Researcher: The target is a YdhG-like domain-containing protein: MAQQFDSVDEYIAQFPAEVQDVLQEVRRRCREAVPDSGEMISYGIPTVTLGGKYVVYFAGWAHHISVYPVPSGDDAFQSDIAPFRTGKGTLKFPLGKPVPYGLIGRTAALLAAERRAR

The starting binder is a nanobody: EVQLLESGGGEVQPGGSLRLSCAASGFPFFLGTNSWYRQAPGKQREWVSTINIEDDTKYAESVKGRFTISRDNAKNTLYLQMSSLRAEDTAVYYCAKTKNAQVPYYRKPSGIDYWGQGTLVTVKP

In silico complex, binder last:
Amino acid sequence: MAQQFDSVDEYIAQFPAEVQDVLQEVRRRCREAVPDSGEMISYGIPTVTLGGKYVVYFAGWAHHISVYPVPSGDDAFQSDIAPFRTGKGTLKFPLGKPVPYGLIGRTAALLAAERRAR
Amino acid sequence: EVQLLESGGGEVQPGGSLRLSCAASGFPFFLGTNSWYRQAPGKQREWVSTINIEDDTKYAESVKGRFTISRDNAKNTLYLQMSSLRAEDTAVYYCAKTKNAQVPYYRKPSGIDYWGQGTLVTVKP
């Protein structure tokens, strides 16, 4: 039927246990990086919000997790995310390799800064 | 409100090319799955191509190697570059989009949340 989820926990519960642990840590790092953030499911995937507006989305896939969108950032940031960038708006982090949670947190922080500047 | 507006249709000779565009508004364009469908006179609407949130693309067998789906998130626009056109490609082409970011496409039209009005492509005899 519908792929509707009422909460981020409900969304994460659909995955194998190992993937759930990864998604929970991604969730934690994004929320930590965005003080006073909220969260919801939007467009079928976990969404971290600030003042009711989206900041960052993340999602689980069969063999990776992804973070959307990609913030502008400086050259150092762009160099750090280059191995994970797929297309122009997606960071993909393979589940067969260590997930760089620190970089994900930096991504969320940059997106929050972009939200606040608006 | 979500709006999808196709353009770029027209008449073309066999073997020719056309580029269709679909301007989107009403939600963050990069989210969800974007597809092209087509409907020839007297036939059911059929899936042509899909590009998902991760820029993964898929094509119906009948158009592989001839059509290319792409998008420009800065312009909120979906494209279909059509080449080596044949009479069998004559149809109204529709832009289609889903709400859910992780439903990359739906083979049946009933799974689509938003449709454009369509643009007619005619490949001359």

Where do they meet?

Modeller: The structures and binding effects here are inferred by computation, not observed. Numbering runs sequentially along each chain, without an antibody scheme. The binder's CDR1 lies against target Tyr43, Tyr54, Tyr57 and Tyr68. CDR2 meets target Trp61, His64, Ser66, Tyr68 and Lys92, while CDR3 reaches target Tyr11, Tyr43, Ile45, Gly60 and Trp61.

Researcher: What does L31I do in CDR1?

Modeller: It is expected to help, and joins the parent sequence. Both side chains rest against target Tyr43 and Tyr57, but binder Asp55 gains a hydrogen bond to the target's Lys88 backbone. Isoleucine's different branching may adjust how the binder sits.

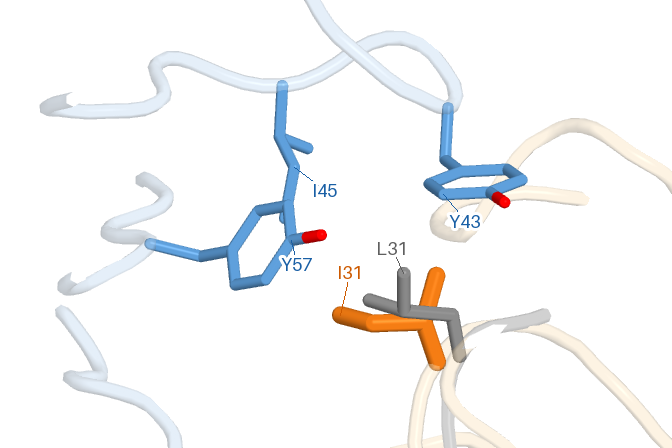
L31I beside target Tyr43, Ile45 and Tyr57, with the old side chain gray, the new one orange and target residues blue. The close-ups each come from a single predicted structure, whose polar contacts are dashed; the text counts only contacts that most of the models share.

Researcher: And E54D in CDR2?

Modeller: The score is about level, so the parent sequence stays. The shorter acid keeps the hydrogen bonds to target Trp61, His64, Ser66 and Tyr68 but loses the salt bridge to target Lys92, and binder Asp55 loses its contacts. Binder Asp56 pairs with that lysine instead, perhaps compensating.

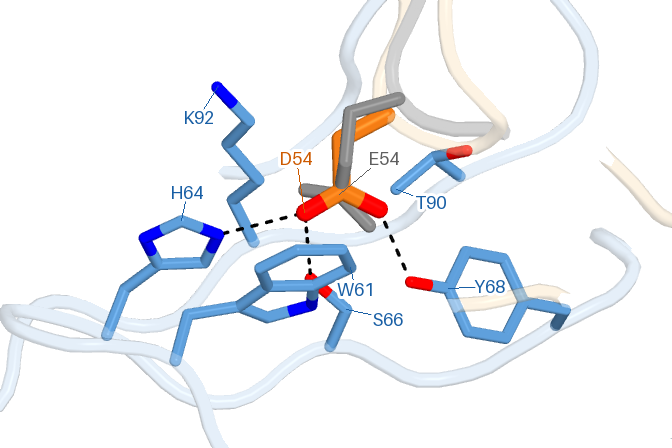
E54D with target Trp61, His64, Ser66, Tyr68 and Lys92.

Researcher: What about E54L?

Modeller: That variant is far inferior by the score, and cannot be placed reliably on the target. Leucine's side chain offers neither hydrogen bonds nor charge, which probably leaves this polar cluster unsatisfied.

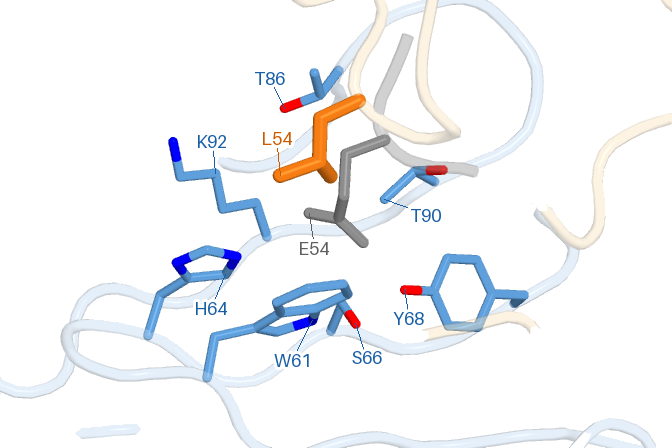
E54L with target Trp61, His64, Ser66, Tyr68 and Lys92.

Researcher: How do P28V and G111E fare together?

Modeller: The pair is superior by the score, and both are carried forward. In CDR1, Val28 keeps proline's packing against target Tyr43 and Tyr54 and adds a backbone hydrogen bond to Tyr43, plausibly because valine has the amide hydrogen that proline lacks. Binder Asn100 also gains contact with target Ala2. Position 111 in CDR3 makes no lasting contact either way, but the two mutations' contributions cannot be separated.

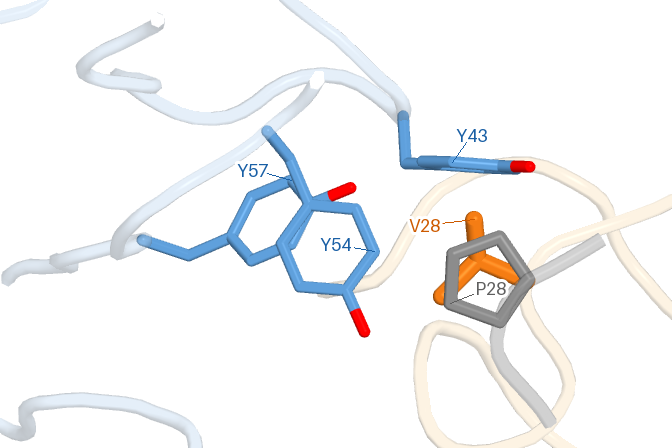
P28V beside target Tyr43, Tyr54 and Tyr57.

Researcher: What does E54D do in this parent sequence?

Modeller: Here it is expected to hurt. The hydrogen bonds persist, but position 54 loses its salt bridge to target Lys92 and its packing against target Thr90, and binder Asn100 leaves target Ala2. No replacement salt bridge appears.

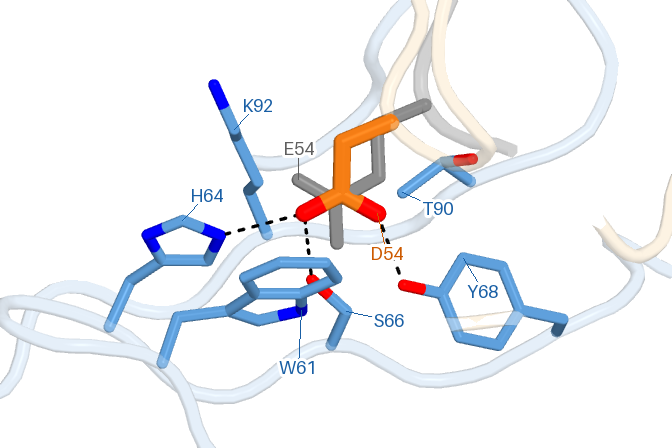
E54D with target Trp61, Tyr68, Thr90 and Lys92.

Researcher: And I53P, next door?

Modeller: It is inferior by the score. Proline retains contact with target Tyr68 and adds a backbone hydrogen bond to target Thr90, but gives up isoleucine's contact with target Trp61. Covering that ring may matter more.

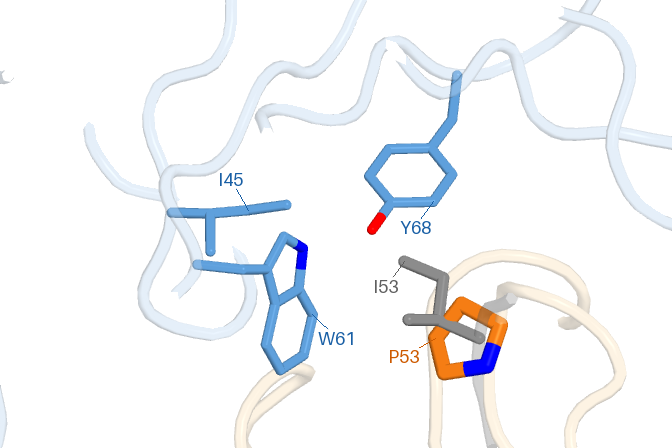
I53P near target Ile45, Trp61 and Tyr68.

Researcher: What about Y105D in CDR3?

Modeller: This mutation is expected to help, and enters the parent sequence. Neither tyrosine nor aspartate consistently touches the target, so the contacts don't explain the gain.

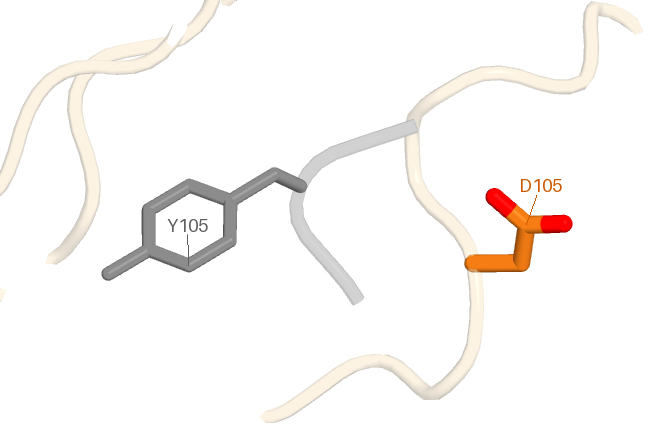
Y105D, with the old binder laid onto the new pose and no target residue close enough to draw.

Researcher: With Asp105 in place, how does E54D compare?

Modeller: It is far inferior by the score. Aspartate keeps glutamate's hydrogen-bond partners, and binder Asp56 gains a salt bridge to target Lys92. However, binder Val28 loses its bond to target Tyr43, and binder Asp55 leaves target Gly87 and Lys88. Reaching the same partners with a shorter side chain may shift the binder.

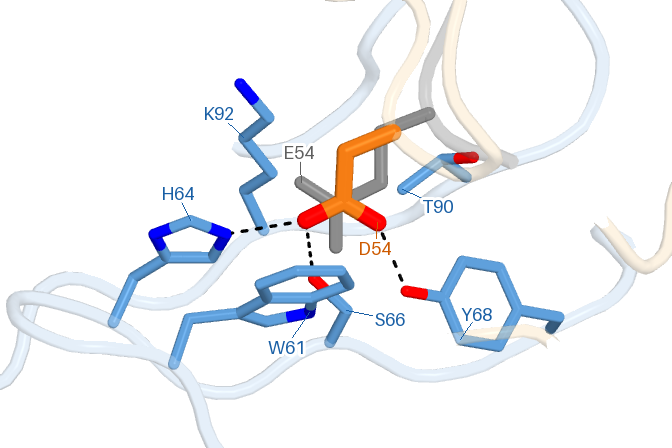
E54D with target Trp61, His64, Ser66 and Tyr68.

Researcher: And E54D combined with D55E?

Modeller: Swapping the acids is expected to hurt greatly. Position 54 loses its hydrogen bonds and only rests against target Thr90. Glu55 merely grazes target Lys88, whereas aspartate bonds to its backbone and contacts target Gly87. Net charge is unchanged, suggesting that placement of the carboxylates matters.

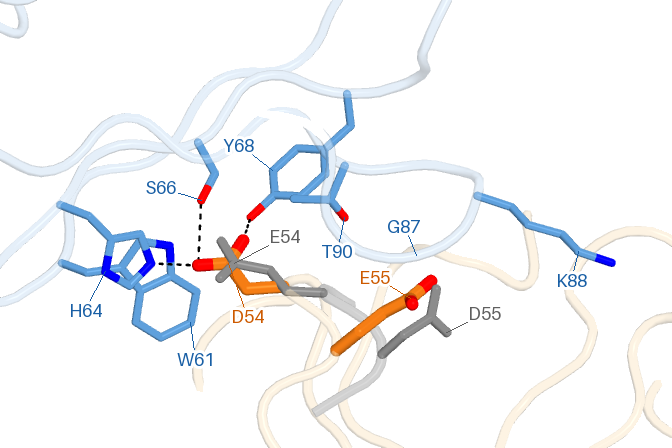
E54D and D55E with target Trp61, Gly87, Lys88 and Thr90.

Researcher: What does V28T do?

Modeller: By the score, it is inferior. Threonine resembles valine in shape and still hydrogen-bonds to target Tyr43, but loses contact with target Tyr54, while binder Phe30 leaves target Tyr68. These rings seem to prefer a nonpolar neighbour.

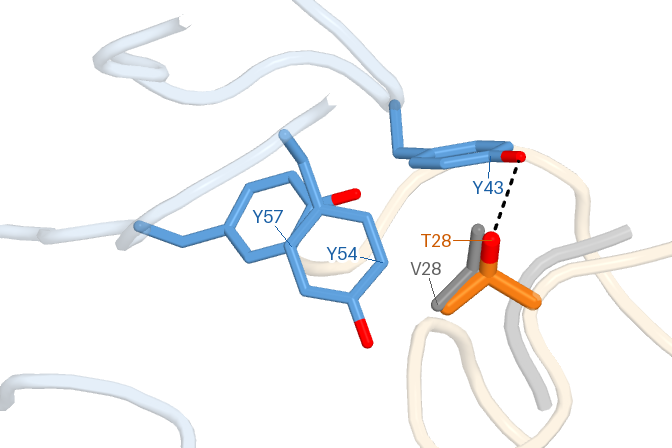
V28T beside target Tyr43, Tyr54 and Tyr57.

Researcher: How does I53P fare in the current parent sequence?

Modeller: Again it is expected to hurt. Proline trades packing against target Trp61 for a backbone bond to target Thr90. Binder Glu54 gains a salt bridge to target Lys92, but loses its contacts with target Tyr68 and its packing against Trp61.

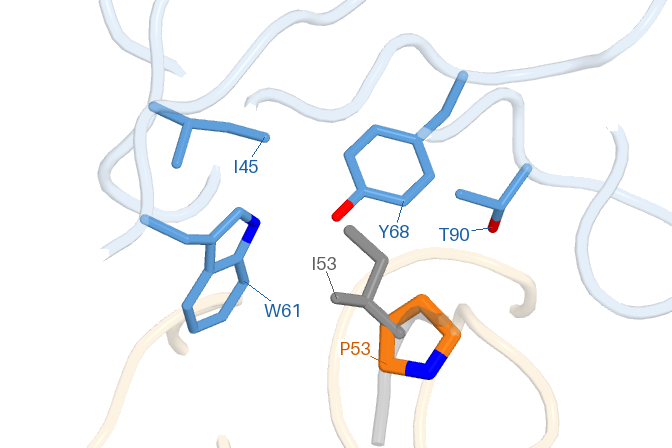
I53P near target Trp61, Tyr68 and Thr90.

Researcher: What about E54D with K99R in CDR3?

Modeller: That variant is inferior by a wide margin in the score. Arginine, like lysine, only brushes target Tyr43. Asp54 holds the usual hydrogen bonds, but binder Asp55 loses target Gly87 and Lys88. This resembles E54D alone, so arginine's effect is unclear.

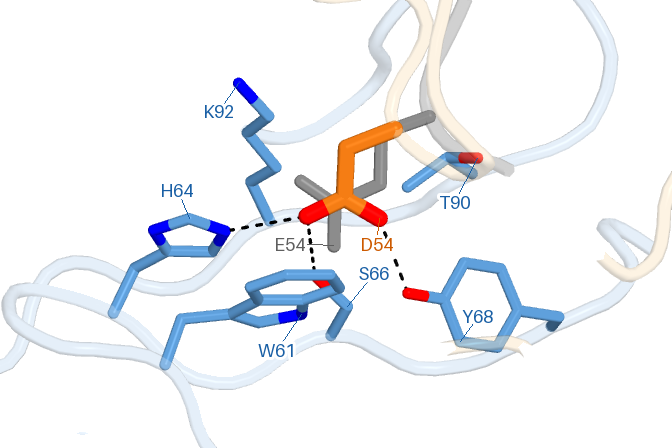
E54D with target Trp61, His64, Ser66 and Tyr68.

Researcher: And Q102S in CDR3?

Modeller: It is expected to hurt badly, and no dependable binding arrangement emerges. Glutamine hydrogen-bonds to target Tyr11 and the Gly60 backbone while lying against target Ile45 and Trp61. Serine is probably too short to span them.

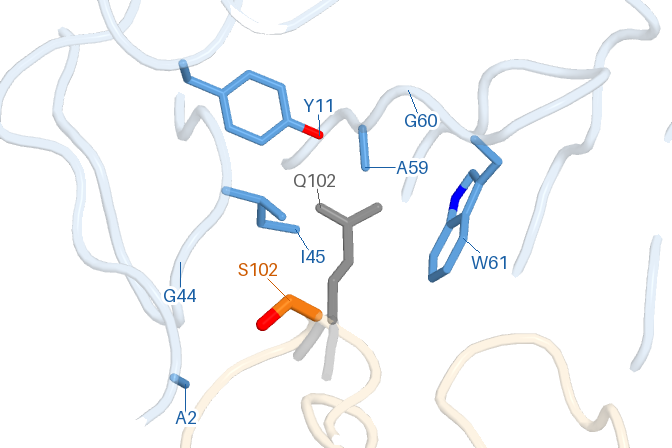
Q102S among target Tyr11, Ile45, Gly60 and Trp61.

Researcher: What happens with F30L in CDR1?

Modeller: The result is far inferior by the score. Phenylalanine nestles among target Tyr54, Tyr57, Tyr68 and Pro69, whereas leucine keeps no stable contact. Binder Val28 and Asp55 also lose their hydrogen bonds. The pocket apparently needs a broad ring, beyond hydrophobicity alone.

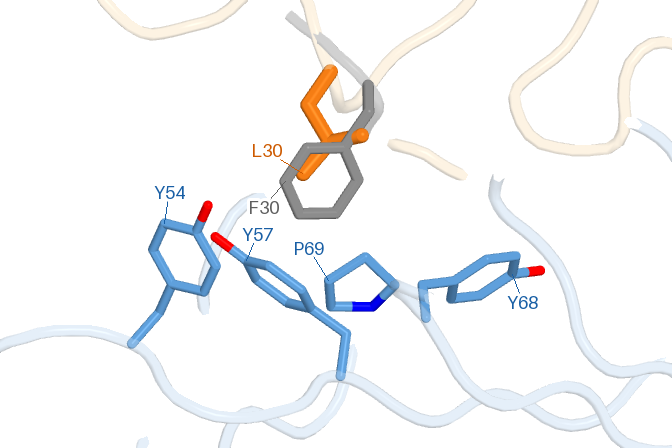
F30L among target Tyr54, Tyr57, Tyr68 and Pro69.

Researcher: And K99I?

Modeller: This is expected to hurt severely, leaving the binder's placement uncertain. Lysine hardly touches target Tyr43, so direct contacts don't explain it. An effect on CDR3's shape is one possibility.

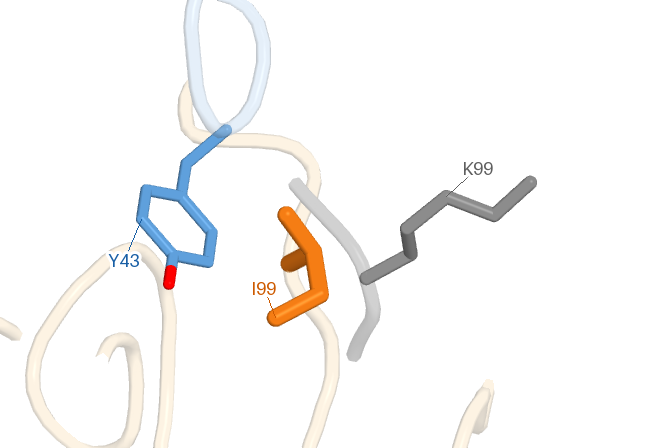
K99I near target Tyr43, with the variant laid onto the earlier design's pose.

Researcher: How about E54D with K58Y, both in CDR2?

Modeller: Together they are far inferior by the score. Neither residue at 58 engages the target steadily. Asp54 keeps the hydrogen bonds and binder Asp56 pairs with target Lys92, but binder Val28 and Asp55 lose their bonds to target Tyr43 and Lys88, as with E54D alone in this parent sequence.

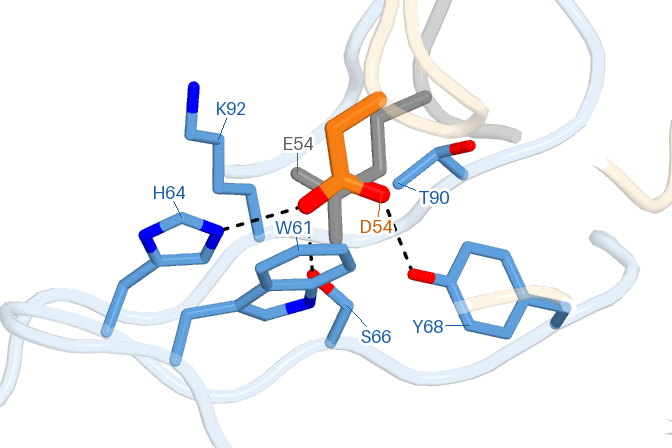
E54D with target Trp61, His64, Ser66, Tyr68 and Lys92.

Researcher: Which design is best overall?

Modeller: The one carrying L31I, P28V, G111E and Y105D, which is far superior to the start by the score and has a confidently predicted interface: EVQLLESGGGEVQPGGSLRLSCAASGFVFFIGTNSWYRQAPGKQREWVSTINIEDDTKYAESVKGRFTISRDNAKNTLYLQMSSLRAEDTAVYYCAKTKNAQVPDYRKPSEIDYWGQGTLVTVKP

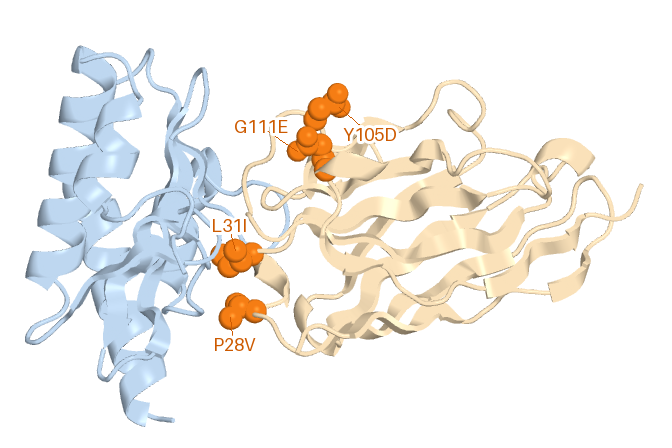
The whole final complex, with the target pale blue, the binder pale orange and side chains that differ from the start as orange spheres.

Researcher: What does this target want from a binder?

Modeller: The predictions favor nonpolar CDR1 residues against the target's tyrosines: an aromatic ring at 30, flanked by Phe27 and branched side chains at 28 and 31. In CDR2, they favor Ile53 against target Trp61, glutamate's reach at 54 for the polar cluster, and Asp55 at the target's Lys88 backbone. In CDR3, Ala101 pairs backbones with target Tyr43, and Gln102 supplies a long polar side chain linking target Tyr11 and Gly60. Lys99 and Asp105 are also favored in the binder, for reasons the contacts leave open.

They argue against threonine at binder position 28, leucine at 30 or 54, proline at 53, isoleucine at 99 and serine at 102. Even the conservative E54D is best avoided: it is neutral in an early parent sequence but increasingly costly in later ones.